# A nanobody against a predicted glyoxalase-family protein

The starting design is a nanobody that sits with CDR2 and CDR3 against a predicted glyoxalase/bleomycin resistance protein/dioxygenase from Acholeplasmataceae. All structures and binding effects here are computed, not measured.

Target: MFKRIDTAFVYVSNMEASVNWYKEILGLKVALDYPGYVSFKLGETYLTLIQNKDQINQKFSTFNFFVDDAFATHQYLTEKFVEVTEIKSDGVDHFAFFDLDGNRLEICSFK

Starting nanobody: QVQLQESGGGLVQAGGSLRLSCAASGRSFSTYDMGWFRQAPGKEREFVAAIKLDGSFTYDADSVKGRFAISRDNAKNTVYLQMNSLKPEDTAVYYCAAATKGRSPTISSFVLYWGQGTQVTVSS

Predicted starting complex, target first:
């Protein structure tokens, strides 16, 4: 019946600026590009930006990214002047970072 | 809304030092992350160093790490690049750069304001 989570949504205020940020900072590749709706391919899933400033979430994330090394990713984002939280290691290594609109995005890594 | 003007470039012998300054005019200098880029003849403009708006963090490109130091004085609306142990390969036009919060000053396409550039020439 249900197969997979197909996409995660992030709401943004300026599509052009946010698409450029996700491409350049996170290295994501655009897969679909429609007015107010841009998706990036992430393996078998997608991350989709929706232009809707009234839905921007600055308090909590509804999904996380998996990365091979949370410490290396934390250093990379810090060197790009991205706002990050402290890494926590409480079963998995994880931290949060924030995009142009202050959307909280979470990262985890585990072996 | 910010205008940037570099100074302090010139000719120097290898092993020497220079201090570049970037004077900002306009309001809100303290709200920008600042950086320096350089462009040698026939090459792409490359990142050199960056500093957070409050001076709490700096990041240097590997090619200049340990030799160059970025600093800022928000009271004087000025960014500095101290360049020590200069090499002929440091010869370039040096550009001051400003980026708003959330946009990295380490990526040239995210830079909001550029200075006019100042020439640094390092002789053998």
């Amino acid at each position: 019946m249900f197969k997979r989570i197909d996409t995660a949504f992030v709401y943004v205020s300026n599509m052009e600026a946010s698409v450029n940020w996700y491409k350049e900072i996170l290295g994501l590749k655009v897969a679909l590009d429609y007015p107010g709706y841009v998706s990036f391919k992430l393996g078998e899933t997608y991350l989709t930006l929706i232009q809707n400033k009234d839905q921007i979430n600055q308090k909590f994330s509804t999904f996380n990214f998996f990365v091979d090394d949370a410490f290396a990713t934390h250093q990379y984002l810090t060197e790009k002047f991205v706002e990050v939280t402290e890494i926590k290691s409480d079963g998995v290594d994880h931290f949060a970072f924030f995009d142009l609109d202050g959307n909280r995005l979470e990262i985890c890594s585990f072996k | 809304q910010v205008q940037l003007q570099e100074s302090g470039g010139g000719l120097v012998q290898a092993g020497g030092s220079l201090r570049l300054s970037c004077a900002a005019s306009g309001r809100s200098f303290s709200t920008y992350d600042m950086g320096w880029f350089r462009q040698a003849p026939g090459k792409e403009r490359e990142f050199v160093a960056a500093i957070k708006l409050d001076g709490s963090f700096t990041y240097d490109a590997d090619s200049v790490k340990g030799r160059f130091a970025i600093s800022r004085d928000n009271a004087k609306n000025t960014v500095y690049l101290q360049m020590n142990s200069l090499k002929p390969e440091d010869t370039a036009v040096y550009y001051c750069a400003a980026a708003t919060k959330g946009r990295s000053p380490t990526i040239s396409s995210f830079v909001l304001y550029w200075g006019q550039g100042t020439q640094v020439t390092v002789s053998s």

Numbering is sequential along each chain, with no antibody scheme. The nanobody's Asp33, Ala50, Lys52, Phe57, Pro105 and Thr106 gather around Phe81, in a target loop. Its Phe110 rests on a target helix bearing Asn20, Trp21, Glu24 and Ile25.

Every edit is in the nanobody. Each mutant is built on and compared with the parent sequence, meaning the best design so far.

## CDR2 and CDR3 around the target's Phe81

Introducing glycine 102 to asparagine and proline 105 to isoleucine is predicted to raise binding. Asn102 keeps glycine's backbone hydrogen bond to target Trp21, adds a bond to the backbone of target Glu83, and packs on target Phe98. Ile105, like proline, lies against target Phe81. Binder Tyr59 now reaches Phe81 too, and binder Arg103 meets target Leu100. The polar side chain at 102 plausibly helps, though the edits share the credit. Both enter the parent sequence.

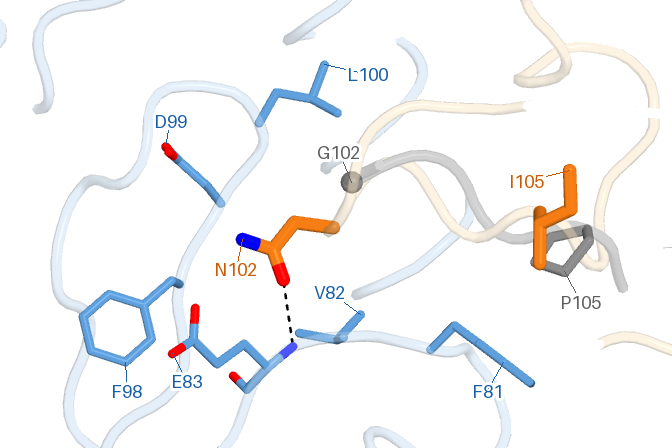
Glycine 102 to asparagine and proline 105 to isoleucine near target Phe81, Glu83 and Phe98, with old side chains gray, new ones orange and target residues blue. Only one of the repeated predictions is pictured each time, with dashes for its possible hydrogen bonds; the text counts only contacts that most of the models share.

With alanine 50 to tyrosine and tyrosine 59 to asparagine, predicted engagement of the target wanes sharply. In the parent, Ala50 touches target Phe81, while Tyr59 covers target Glu79 and Phe81. The mutant has no reliable placement, so its contacts are unknown. A ring at 50 may crowd Phe81, and asparagine offers less packing surface at 59. Neither edit stays.

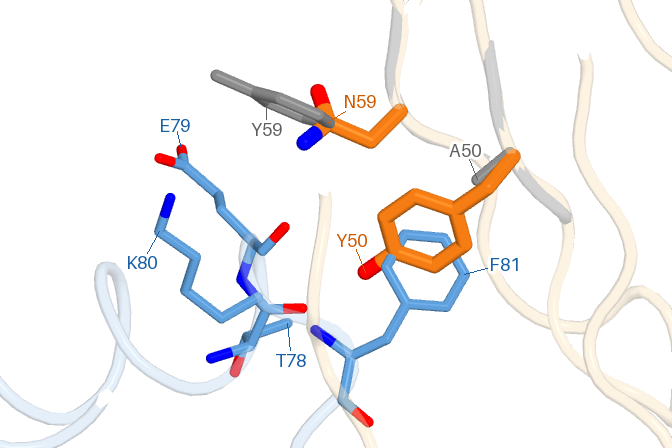
Alanine 50 to tyrosine and tyrosine 59 to asparagine, overlaid on the parent's pose near target Glu79 and Phe81.

Adding phenylalanine 57 to tyrosine and isoleucine 105 to leucine should make binding much weaker. Phe57 lies across target Thr78, Glu79 and Phe81, and Ile105 meets the same Phe81. The edits only add a hydroxyl and move a branch, yet no convincing complex emerges, and the contacts don't say why. Both are dropped.

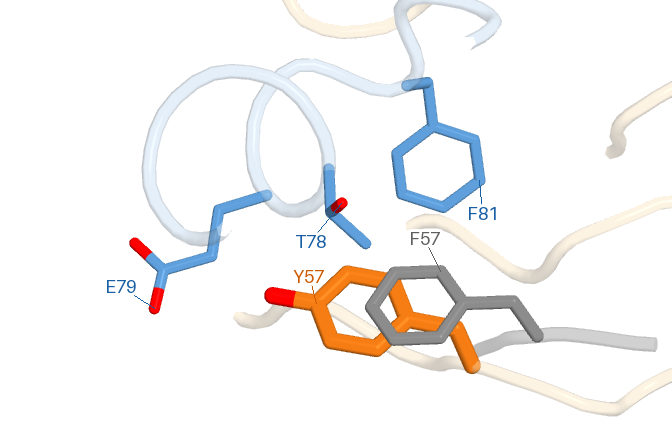
Phenylalanine 57 to tyrosine beside target Thr78, Glu79 and Phe81.

There is reason to expect that arginine 103 to leucine and isoleucine 107 to methionine make binding far weaker. Arg103 packs on target Leu100, while Ile107 only grazes target Glu24 and Ile25. Leucine might seem a natural partner for Leu100, but the mutant cannot be placed with confidence and is discarded.

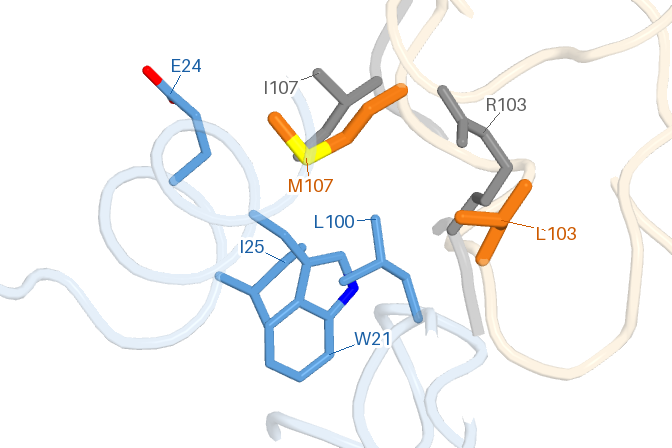
Arginine 103 to leucine and isoleucine 107 to methionine near target Glu24, Ile25 and Leu100.

In terms of predicted binding, tyrosine 59 to phenylalanine with arginine 103 to proline is a long step backward. The ring against target Glu79 and Phe81 loses its hydroxyl, and the residue against target Leu100 becomes one that constrains the backbone. Proline could distort CDR3, but without a dependable pose that is a guess. The parent stands.

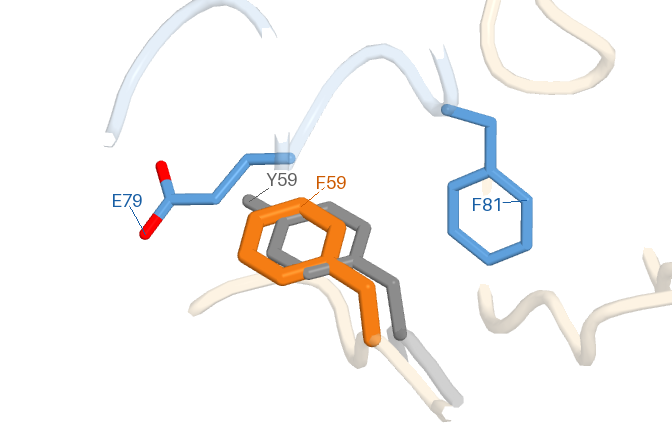
Tyrosine 59 to phenylalanine beside target Glu79 and Phe81.

Introducing alanine 50 to glycine and lysine 52 to arginine is expected to raise binding. Both old residues pack on target Phe81. Gly50 hardly touches it, whereas Arg52 keeps the packing and hydrogen-bonds to the backbone of target Val82. Arginine's flat guanidinium suits both aromatic rings and backbone carbonyls, and glycine may leave it room. Both edits carry forward.

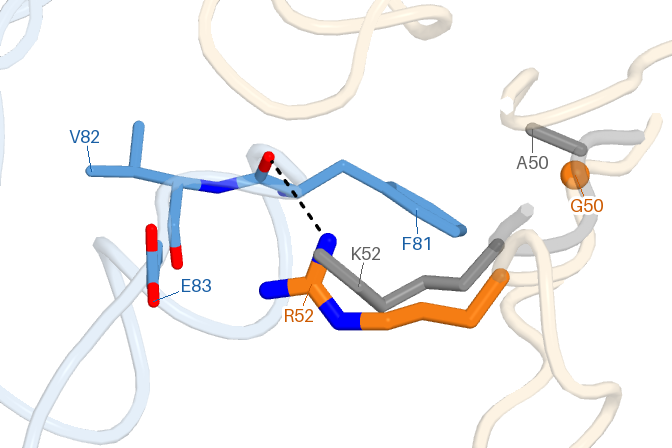
Alanine 50 to glycine and lysine 52 to arginine near target Phe81 and Val82.

## The target's two helices and Leu100

Modelled engagement falls steeply with isoleucine 105 to threonine and phenylalanine 110 to leucine. The first puts a hydroxyl in a nonpolar contact with target Phe81. The second shrinks the side chain covering target Asn20, Trp21, Glu24 and Ile25. No trustworthy pose results, either edit could be responsible, and the pair is rejected.

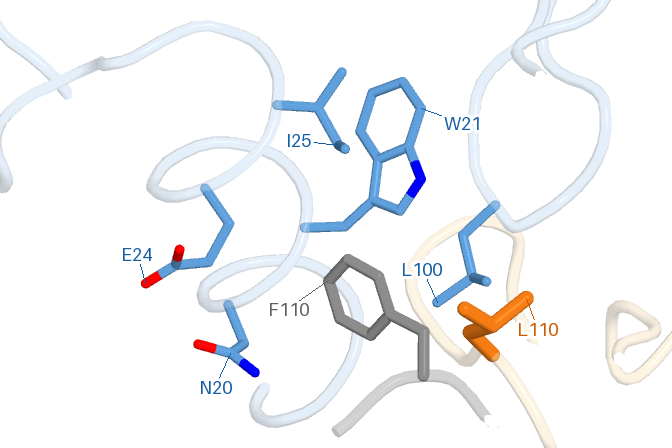
Phenylalanine 110 to leucine, overlaid on the parent's pose near target Asn20, Trp21, Glu24 and Ile25.

Adding phenylalanine 57 to glutamate and arginine 103 to lysine should weaken binding greatly. Lysine keeps the positive charge beside target Leu100, but glutamate replaces a ring that packs on target Thr78, Glu79 and Phe81. Lost packing and repulsion from Glu79 are plausible causes, although the pose is too uncertain to check. Neither is kept.

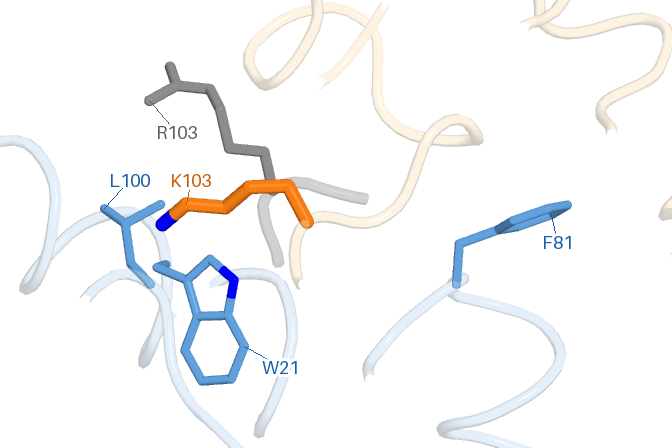
Arginine 103 to lysine, overlaid on the parent's pose near target Trp21 and Leu100.

Tyrosine 59 to phenylalanine with serine 104 to arginine gives reason to expect much weaker binding. Tyr59 packs on target Glu79 and Phe81, and Ser104 hydrogen-bonds to the backbone of target Lys80. Arginine may be too long for that close approach, though Phe59 is now common to two mutants without a credible pose. The parent is unchanged.

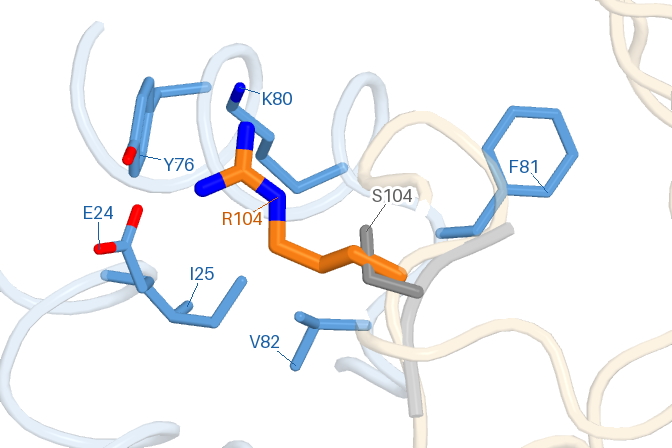
Serine 104 to arginine, overlaid on the parent's pose near target Ile25, Lys80 and Phe81.

For predicted binding, isoleucine 51 to asparagine with arginine 103 to leucine is a major setback. Ile51 scarcely meets target Phe81, but this position usually faces into the nanobody, where a polar residue could unsettle CDR2. Leu103 again replaces the arginine against target Leu100. The docking is unreliable, and both edits are set aside.

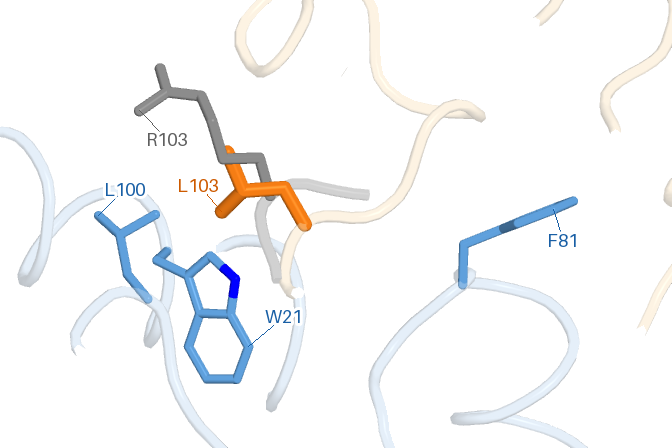
Arginine 103 to leucine, overlaid on the parent's pose near target Trp21 and Leu100.

Introducing arginine 103 to alanine and phenylalanine 110 to leucine is predicted to raise binding. Ala103 only brushes target Trp21 and Leu100, and Leu110 keeps target Asn20, Trp21 and Ile25 while releasing Glu24. Binder Ile107 now packs on Glu24, and binder Ser109 hydrogen-bonds to Asn20 through both backbone and side chain. Binder Arg52 loses its bond to target Val82.

Smaller side chains may let CDR3 settle against the helix. Leu110 is evidently acceptable here, which casts suspicion on Thr105 in the earlier pairing. Both edits join the parent sequence.

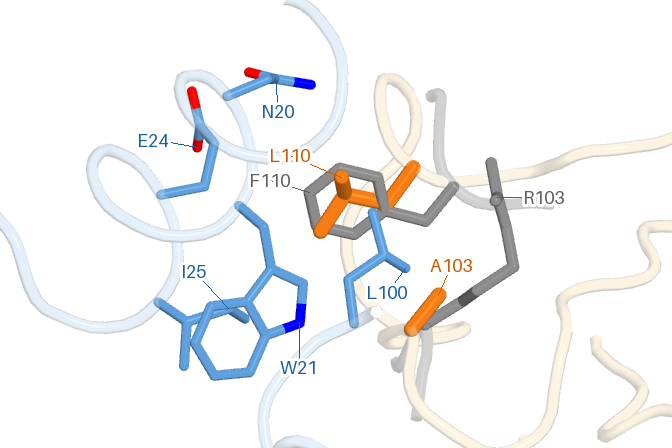
Arginine 103 to alanine and phenylalanine 110 to leucine near target Asn20, Trp21, Ile25 and Leu100.

Computed engagement drops heavily with alanine 103 to valine and serine 109 to histidine. Valine adds branching where alanine skims target Trp21 and Leu100. Histidine removes the small hydroxyl bonded to target Asn20, perhaps disturbing the backbone bond as well. The mutant finds no convincing position and is dropped.

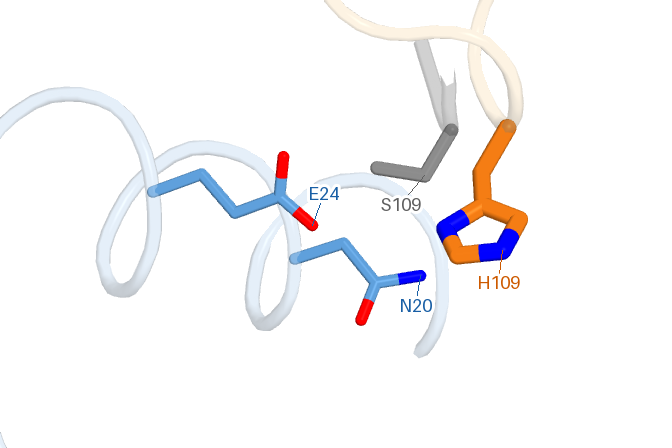
Serine 109 to histidine beside target Asn20 and Glu24.

Adding tyrosine 59 to tryptophan and serine 104 to threonine should make binding far weaker. The ring on target Glu79 and Phe81 grows, and the residue bonded to the target's Lys80 backbone gains a methyl. Either might crowd the helix end, but the uncertain pose cannot show which. The parent stays.

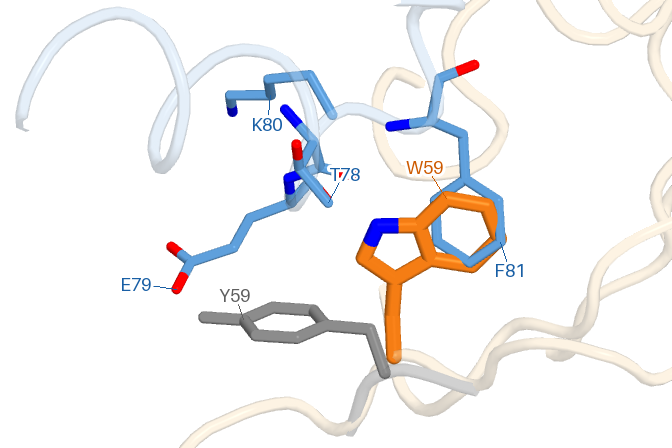
Tyrosine 59 to tryptophan, overlaid on the parent's pose near target Glu79 and Phe81.

There is reason to expect that isoleucine 107 to valine and leucine 112 to asparagine make binding stronger. Val107 packs on target Glu24 as isoleucine does, and neither residue at 112 holds a steady target contact. The contacts leave this gain unexplained. Both edits pass into the parent sequence.

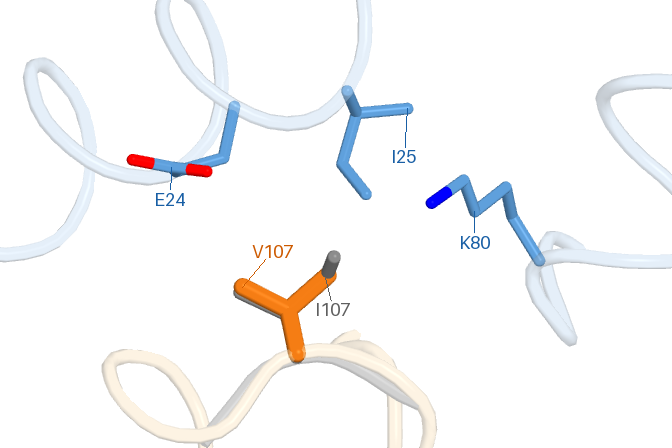
Isoleucine 107 to valine near target Glu24, Ile25 and Lys80.

In predicted binding, serine 104 to glutamate with leucine 110 to arginine falls far behind the parent. Glutamate cannot replace serine as a donor to the target's Lys80 backbone, and arginine brings charge to the spot where leucine covers target Asn20, Trp21 and Ile25. Both look chemically unsuitable. There is no reliable pose, and neither survives.

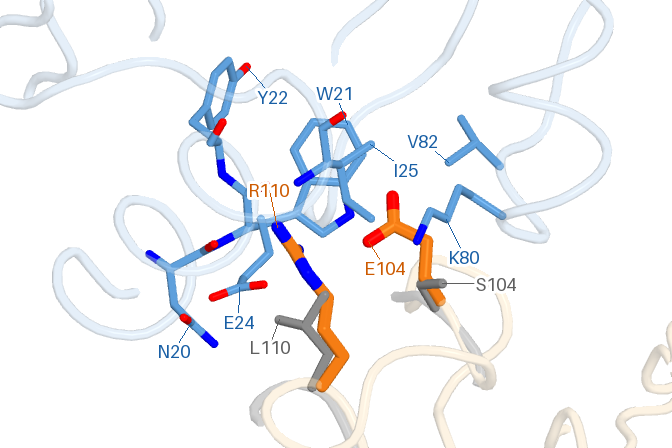
Serine 104 to glutamate and leucine 110 to arginine, overlaid on the parent's pose near target Trp21, Ile25 and Lys80.

## The target's Phe81 and Leu100 loops

Introducing glycine 50 to phenylalanine and tyrosine 59 to leucine is expected to lower binding sharply. Gly50 leaves space beside target Phe81, while Tyr59 packs on it and on target Glu79. As with the earlier edits at these two positions, a ring arrives at 50, one leaves 59, and the placement becomes doubtful. The pair is discarded.

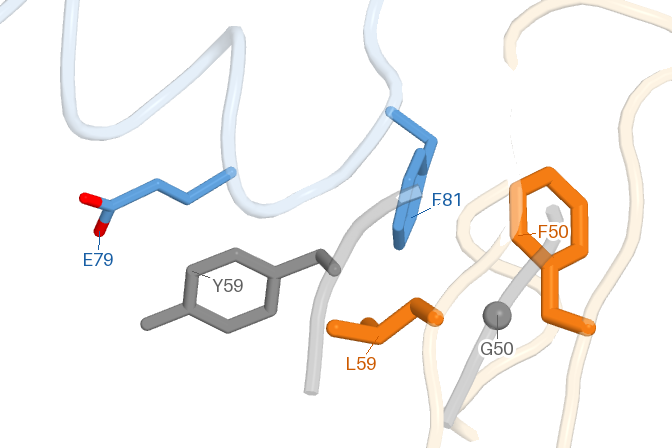
Glycine 50 to phenylalanine and tyrosine 59 to leucine near target Glu79 and Phe81.

Predicted engagement wanes with asparagine 102 to glycine and alanine 103 to arginine, which restore the starting residues. In this parent, Asn102 packs on target Leu100. Gly102 loses that contact but keeps the backbone bond to target Trp21, and Arg103 packs on Leu100 more fully than alanine. That exchange apparently does not compensate, so Asn102 and Ala103 remain.

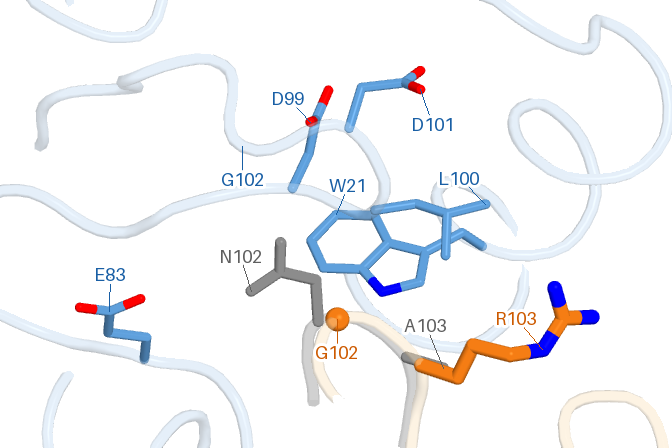
Asparagine 102 to glycine and alanine 103 to arginine near target Trp21 and Leu100.

Adding serine 104 to glycine and isoleucine 105 to threonine should make binding much weaker. Gly104 loses the bond to the target's Lys80 backbone, Thr105 only grazes target Lys80 and Phe81, and binder Thr106 slips off Lys80. Binder Lys101 gains contact with target Glu83, and binder Asn102 with target Phe98 and the Asp99 backbone. These gains seem unable to offset the looser grip around Phe81, and the parent is retained.

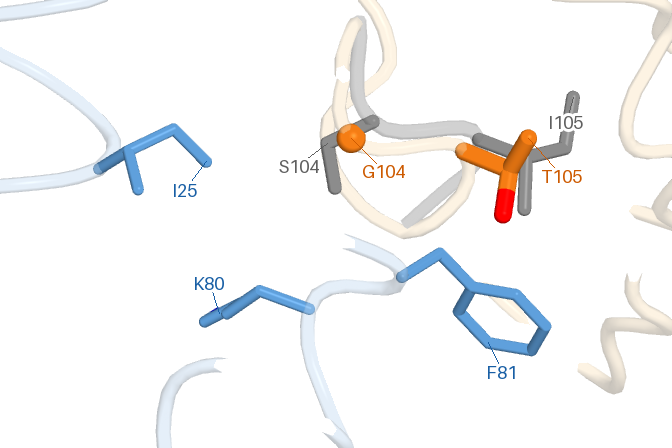
Serine 104 to glycine and isoleucine 105 to threonine near target Ile25, Lys80 and Phe81.

Glycine 50 to phenylalanine with asparagine 102 to leucine is expected to make binding far weaker. A ring again fills the space by target Phe81, this time with binder Tyr59 intact. Leucine removes the polar amide from the residue that meets target Trp21 and Leu100. Crowding at 50 would fit every aromatic tried there, but no dependable pose confirms it. Neither edit is adopted.

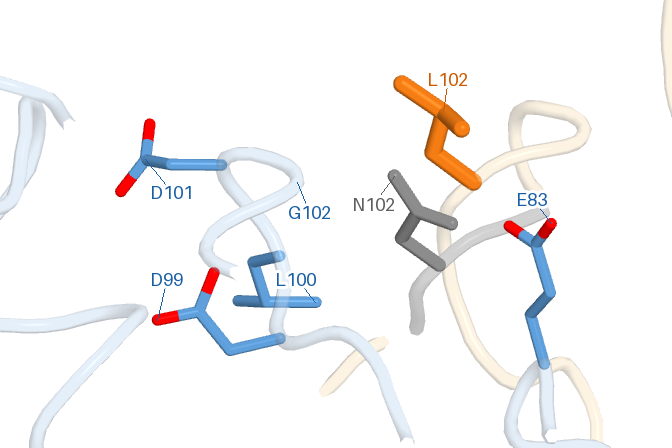
Asparagine 102 to leucine near target Glu83, Asp99 and Leu100.

## The whole interface

The best design is the parent carrying Gly50, Arg52, Asn102, Ala103, Ile105, Val107, Leu110 and Asn112. It is predicted to bind far better than the start, with a confidently modelled interface.

Final nanobody: QVQLQESGGGLVQAGGSLRLSCAASGRSFSTYDMGWFRQAPGKEREFVAGIRLDGSFTYDADSVKGRFAISRDNAKNTVYLQMNSLKPEDTAVYYCAAATKNASITVSSLVNYWGQGTQVTVSS

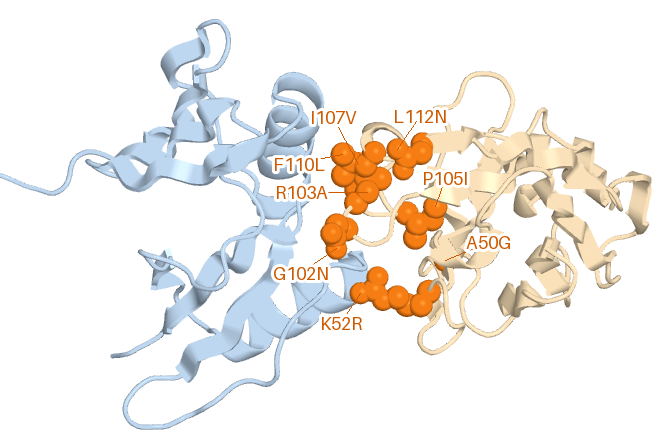
The final complex, with the target pale blue, the nanobody pale orange and side chains that differ from the start as orange spheres.

The predictions favor enclosing the target's Phe81 with aromatic binder residues at 57 and 59, nonpolar Ile105, Thr106, and Arg52, which in the final model also bonds to the Phe81 backbone. On the target's Asn20–Ile25 helix, they favor modest hydrophobic side chains, the binder's Val107 and Leu110.

The favored polar contacts are binder Ser104 to the target's Lys80 backbone, binder Ser109 to target Asn20, and a salt bridge from binder Lys101 to target Glu83. Binder Asn102 holds target Trp21 through its backbone and packs on target Leu100, with a small alanine beside it at 103.

The predictions argue against rings at binder position 50, threonine at 105, charge at 57 or 110, and replacing Tyr59, Ser104 or Ser109. Because every edit comes with a partner, these warnings are inferences from pairs, and firmest where the same pattern recurs.